Client: An asparagine stands out on a helix of my target, an HMA domain-containing protein from Priestia, with a leucine on one side and a lysine on the other.

The target sequence, possibly a single domain, is: MLQVQLDILGMSKHYSVSFIREKMLTLKGVISSDIFLKHKKVKITYNPEVITLNKIINTIEEEGYAVIHVKR

The starting nanobody is: DVQLQESGGGSVQAGGSLTLSCTASGLTLRGFTLGWYRQAPGKERELIATIFPGGGTLYKDSVQGRFIITRDNTGDNTKSTVTLQMNRLKPEDTAVYYCNTKDWDYDEETWGQGTRVTVSS

Modelled complex:
Amino acid sequence: MLQVQLDILGMSKHYSVSFIREKMLTLKGVISSDIFLKHKKVKITYNPEVITLNKIINTIEEEGYAVIHVKR
Amino acid sequence: DVQLQESGGGSVQAGGSLTLSCTASGLTLRGFTLGWYRQAPGKERELIATIFPGGGTLYKDSVQGRFIITRDNTGDNTKSTVTLQMNRLKPEDTAVYYCNTKDWDYDEETWGQGTRVTVSS
Repeated sequence: MLQVQLDILGMSKHYSVSFIREKMLTLKGVISSDIFLKHKKVKITYNPEVITLNKIINTIEEEGYAVIHVKR
Repeated sequence: DVQLQESGGGSVQAGGSLTLSCTASGLTLRGFTLGWYRQAPGKERELIATIFPGGGTLYKDSVQGRFIITRDNTGDNTKSTVTLQMNRLKPEDTAVYYCNTKDWDYDEETWGQGTRVTVSS
């Protein structure tokens, strides 16, 4: 299992904690997501044998958020 | 392997327009964030426009309202094109323009060779 921290920017100013959490739960291979709205950070635990980080980030960005930094 | 190719650079008078293109091979740009950067002589490379997979865009203040980044979503996923429409060009827009994408799983960036834009007063 790998863990990453994503710094996100809501391009449409719709950065909803529950929306991101719900979206992440639809991805097979995402184990957990912890959202720190005050700091605009998302922590993701995922199985790299099932899903890639590119797919996780693309899913977040397709909802109108920008991932501006990734910390491993 | 992803490869990027920029095109559309050239010389133009101040107030004119140019359209730059970035074509990717090896994957469709639809699924990846693409950035346009520029580097003026003696300056650092700077990000000026970004287009996200969901269609959102981000612009540096100095180009906001003049530059438009768009993605070709016509359904051909073997070759993808992102364009930068540059309007009301100024001499300070003179630079080499690069497109870039990132592979987050390998922590790698892919850059094109660049296309030169010269704006004369």

Consultant: That helix, nearby strands and their loops make up the site. All structures and outcomes here are computed estimates, and none has been measured. Numbering runs sequentially along each chain, with no antibody scheme. Each trial edits the incumbent, the best design so far, which at the start has no reliable pose.

Client: What happens with G31L in CDR1 and D107N in CDR3?

Consultant: The pair is a better predicted binder and becomes the incumbent. A pose emerges, although binder L31 makes no steady contact and N107 only grazes target R72. Those contacts do little to explain the gain.

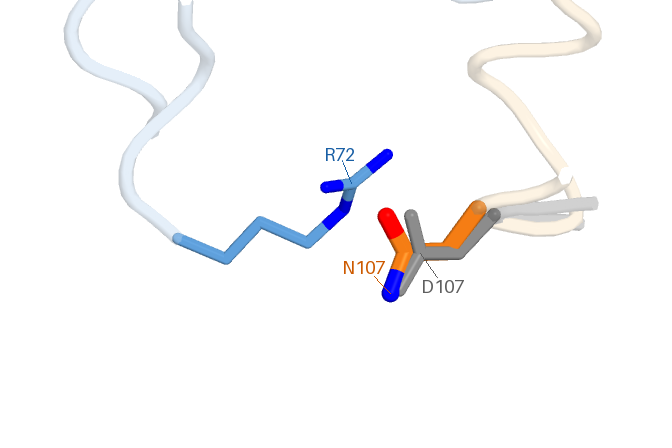
D107N beside target R72, with old side chains gray, new ones orange and target residues blue. Here and below, any dashes link polar atoms that lie close in one sampled model; the text goes by what most predictions agree on, which may be fewer bonds.

Client: And Y59P in CDR2 with D105Q in CDR3?

Consultant: Binding is far less likely, by the model. Binder Y59 only brushes target M11, but D105 rests against target T52 and L53 and hydrogen-bonds to the L53 and N54 backbone and to N54 itself. The variant has no reliable pose. Glutamine may be too long there, or proline may distort CDR2.

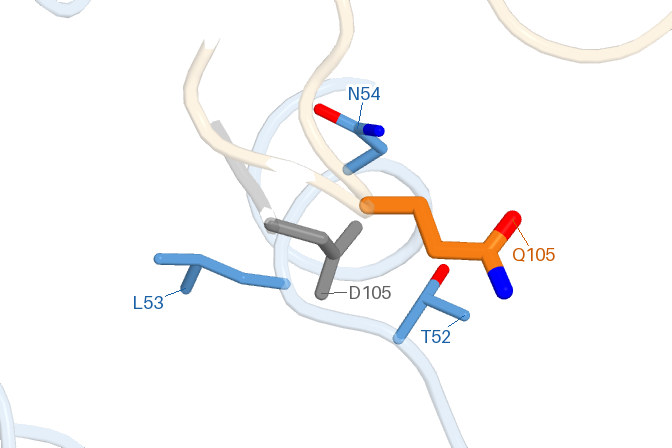
D105Q laid onto the earlier pose, near target T52, L53 and N54.

Client: What about F32M in CDR1, with P53T and G56L in CDR2?

Consultant: These are predicted to stabilize the complex, and all three stay. Binder T53 keeps proline's contact with target N58 and adds side-chain and backbone hydrogen bonds to E61, which proline cannot donate. Binder L56 reaches target Y65, while M32 loses a faint touch on N54.

The pose shifts too: binder F52 trades target E62 for A66 and I68, binder T33 loses its bond to N58, and binder L47 leaves M11. No single edit can take the credit.

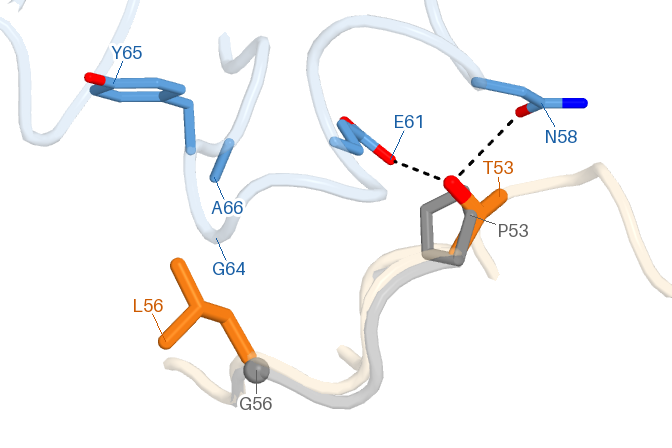
P53T and G56L near target N58, E61 and Y65, with the old binder laid onto the new pose.

Client: How do R30S in CDR1 and L58D in CDR2 fare?

Consultant: They give a poorer predicted binder. Binder position 30 has no steady contact either way, but L58 lies against target L9 and aspartate loses that contact. A short, charged side chain probably suits this greasy spot badly.

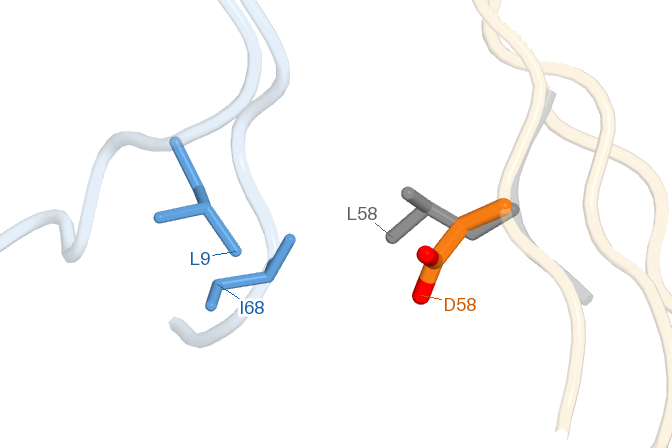
L58D near target L9 and I68.

Client: Suppose L58D comes with L34M in CDR1 and N107D?

Consultant: The model finds that much less likely to bind. No dependable pose remains. Binder L34 has no steady contact to lose, so giving up the leucine against target L9 is a likelier cause, though the other edits may contribute.

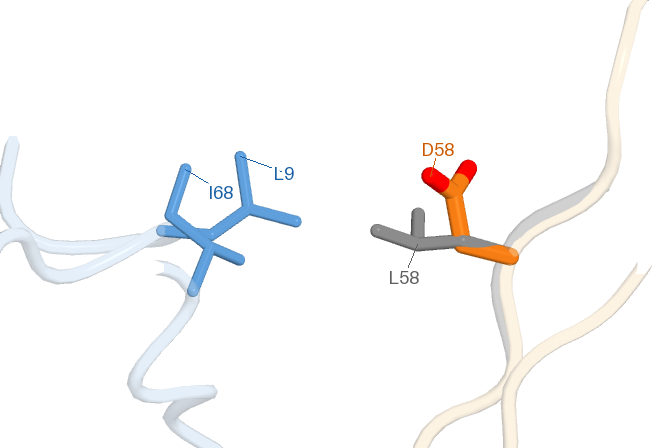
L58D laid onto the earlier pose, near target L9 and I68.

Client: And L58E with N107D?

Consultant: That is predicted to destabilize the complex greatly, again leaving no reliable pose. Glutamate is longer than aspartate but still offers target L9 a charge. Binder N107, with its light touch on target R72, changes too, so the blame cannot be separated.

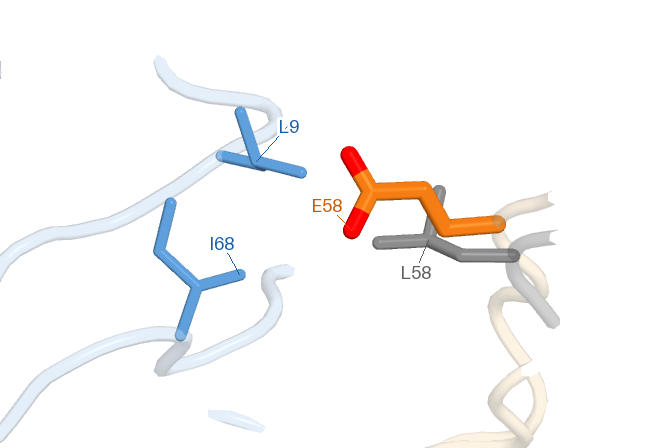
L58E near target L9 and I68.

Client: What do G54P in CDR2 and D105P do?

Consultant: They make a far poorer predicted binder. Its pose is uncertain. Binder G54 only skims target E61 and E62, but proline could strain that turn. At binder position 105, proline has no carboxylate to accept hydrogen bonds from target L53 and N54.

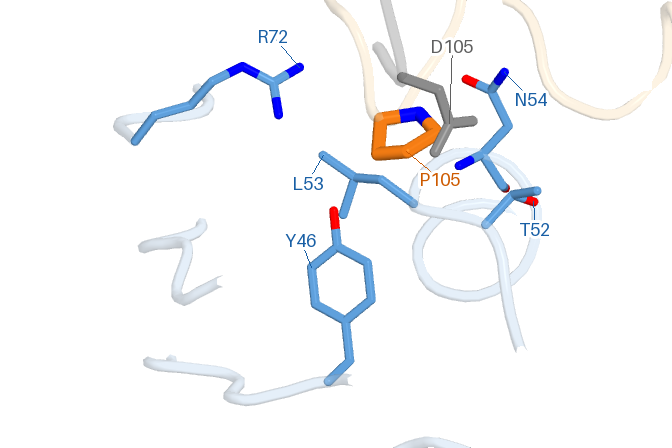
D105P laid onto the earlier pose, near target T52, L53 and N54.

Client: What about Y106R alone, in CDR3?

Consultant: It is more likely to bind, by the model, and is carried forward. Neither tyrosine nor arginine touches the target steadily, so the contacts leave this unexplained.

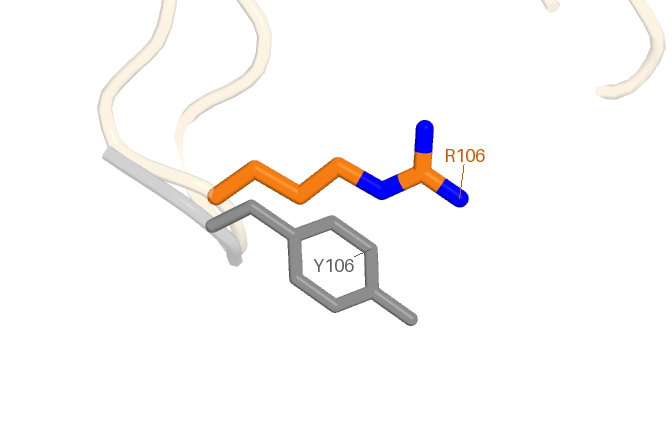
Y106R, with no target residue close enough to draw.

Client: And F52Y with G54A, both in CDR2?

Consultant: The complex is predicted to be less stable. Tyrosine meets the same target E61, A66 and I68 as phenylalanine, with no new hydrogen bond for its hydroxyl. Binder A54 grazes E61 but no longer E62, and binder L31 loses a contact it has by now with target N58. Either edit could be responsible.

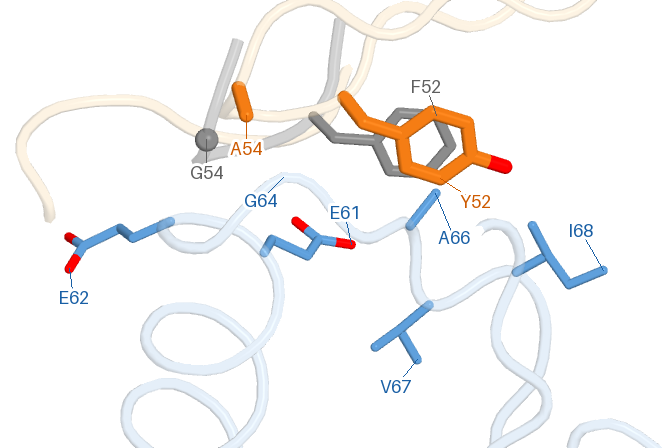
F52Y and G54A near target E61, E62, A66 and I68.

Client: How about R30K, with D103A and D105N in CDR3?

Consultant: By the model, binding becomes far less likely. No pose is reliable. Binder R30 only brushes target N58, whereas both aspartates hydrogen-bond to target N54. Alanine cannot replace that bond. Asparagine keeps aspartate's shape without its charge, which may matter at the start of a helix, where backbone NH groups are exposed.

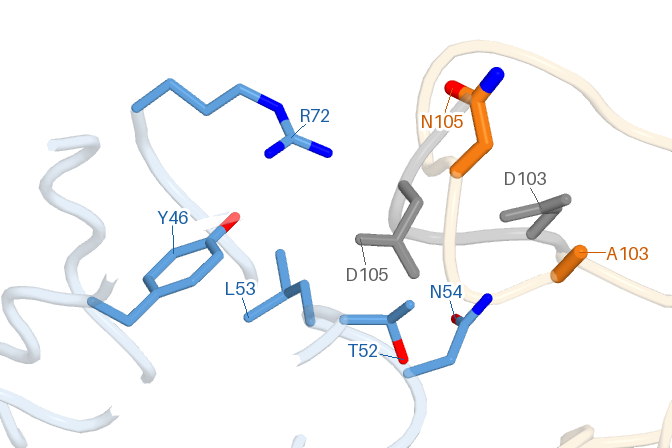
D105N and D103A laid onto the earlier pose, near target T52, L53 and N54.

Client: What follows from T33F in CDR1 with D105G?

Consultant: A much poorer predicted binder. Of the aspartate's network, glycine retains just a backbone bond to target N54, and F33 loses threonine's slight touch on E61. Binder W104 exchanges target L53 for I68 and H69, binder T53 settles against E61, and binder L31 leaves N58. The new packing apparently cannot replace what is lost.

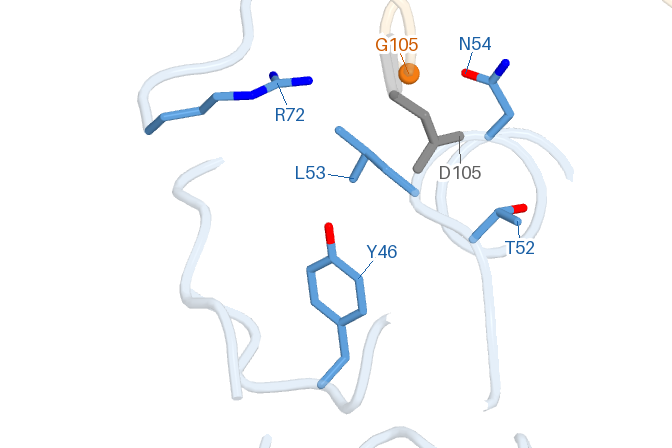
D105G near target T52, L53 and N54.

Client: And T28G with L34M, both in CDR1?

Consultant: This pair is predicted to stabilize the complex and makes the new incumbent. Neither position contacts the target steadily, before or after, but binder D105 gains packing against target N54. Any effect is presumably indirect, perhaps through loop shape.

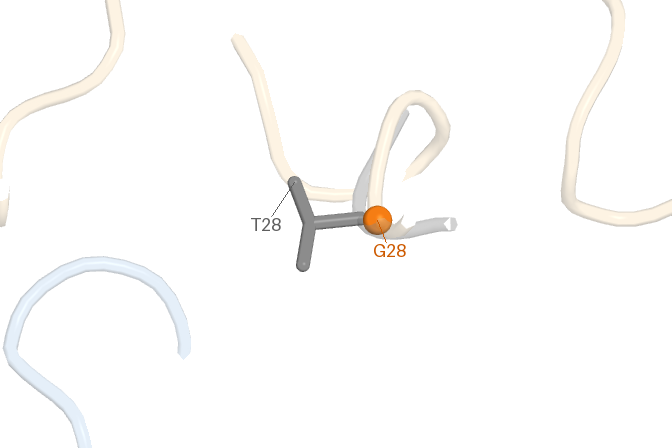
T28G, with no target residue close enough to draw.

Client: What about F52W with N107M?

Consultant: The design is far less likely to bind, by the model. Tryptophan keeps target E61, A66 and I68, and even adds hydrogen bonds to E61 and the V67 backbone. Binder N107 now lies against target R72, and methionine swaps that for V70. Ring bulk or the lost arginine contact may be the cost, but the contacts do not explain so large a drop.

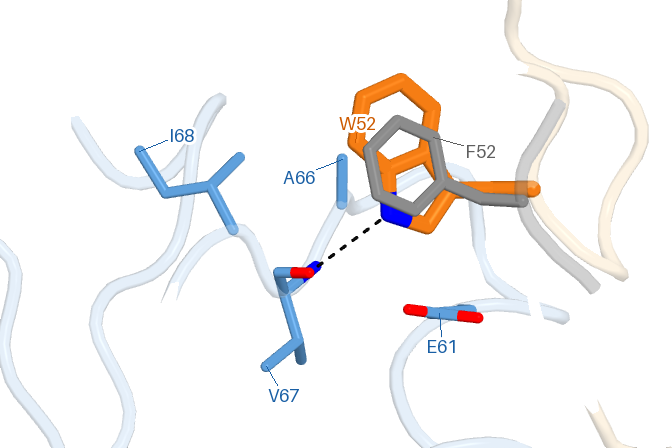
F52W near target E61, A66, V67 and I68.

Client: And L29F in CDR1 with N107D?

Consultant: Predicted binding is poorer. Binder position 29 has no steady contact either way, and D107 only grazes target R72 despite their opposite charges. Binder T53 gains packing on target N58, but binder L31 and D105 lose theirs on N58 and N54 respectively. The larger phenylalanine may disturb CDR1.

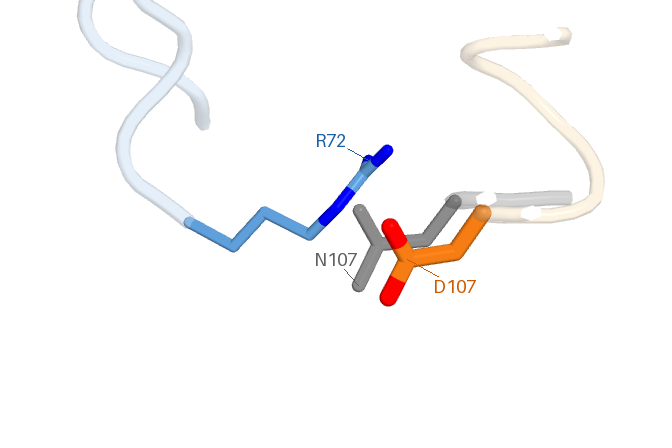
N107D beside target R72.

Client: How does M32N fare with W104H in CDR3?

Consultant: Together they are predicted to destabilize the complex severely. Histidine keeps tryptophan's contacts with target L53 and I57 and its backbone bonds to N54 and R72, but misses V70. The smaller, more polar ring probably covers this hydrophobic patch less well. Binder position 32 also moves its faint touch from target N54 to N58, binder T33 gains a bond to E61, and binder L31 leaves N58.

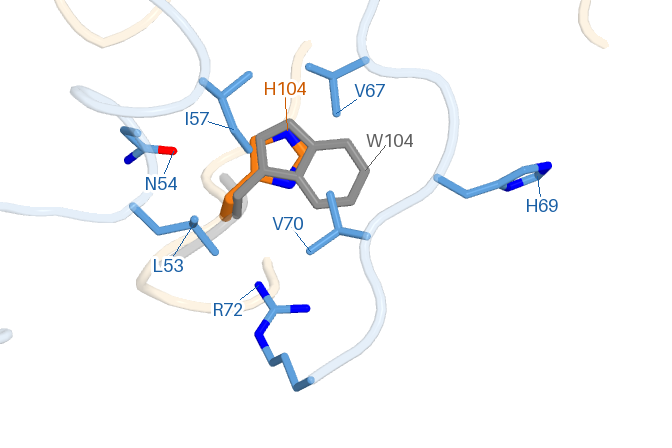
W104H near target L53, N54, I57, V70 and R72.

Client: And N107D with E108R, both in CDR3?

Consultant: Predicted binding is essentially unchanged, and the incumbent stays. Aspartate again loosens the contact with target R72, while binder position 108 has no steady contact with either charge. So N107D is tolerable, at least alongside R108.

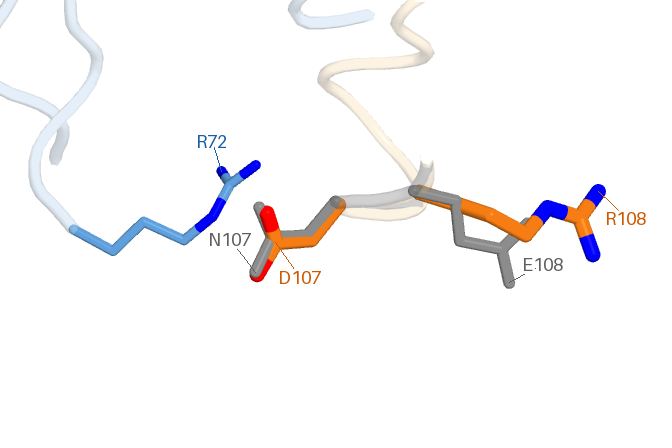
N107D and E108R, with target R72 drawn.

Client: Which design comes out best?

Consultant: The incumbent carrying T28G, G31L, F32M, L34M, P53T, G56L, Y106R and D107N. It is a far better predicted binder than the start, with moderate confidence in its interface.

Its sequence is: DVQLQESGGGSVQAGGSLTLSCTASGLGLRLMTMGWYRQAPGKERELIATIFTGGLTLYKDSVQGRFIITRDNTGDNTKSTVTLQMNRLKPEDTAVYYCNTKDWDRNEETWGQGTRVTVSS

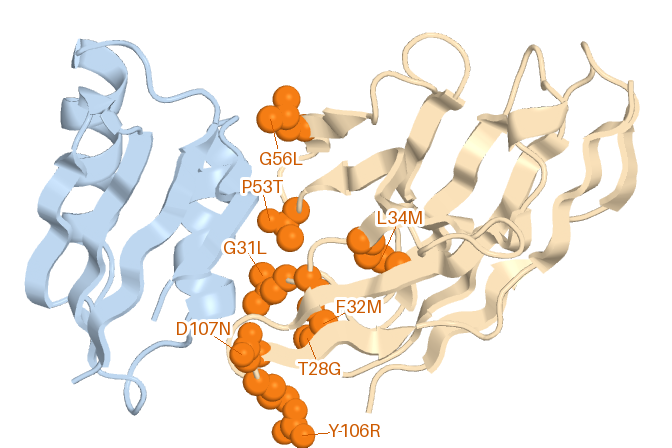
The final complex, with the target pale blue, the binder pale orange and side chains that differ from the start as orange spheres.

Client: What does this target want from a binder?

Consultant: In CDR3, the predictions favor aspartates at 103 and 105 around target N54, with D105 also bonding to the helix backbone. Between them they favor a large aromatic, W104, covering target L53, I57 and V70. Binder N107 against target R72 seems more negotiable.

In CDR2, they favor F52 against target E61, A66 and I68, a small hydrogen-bond donor, T53, for N58 and E61, and leucines at 56 and 58 for A66 and L9. In CDR1, L31 adds packing on target N58.

They disfavor replacing binder D105, putting an acid at 58, shrinking W104, enlarging F52 or replacing G54. Each of those comes paired with other edits, so these warnings are inferences.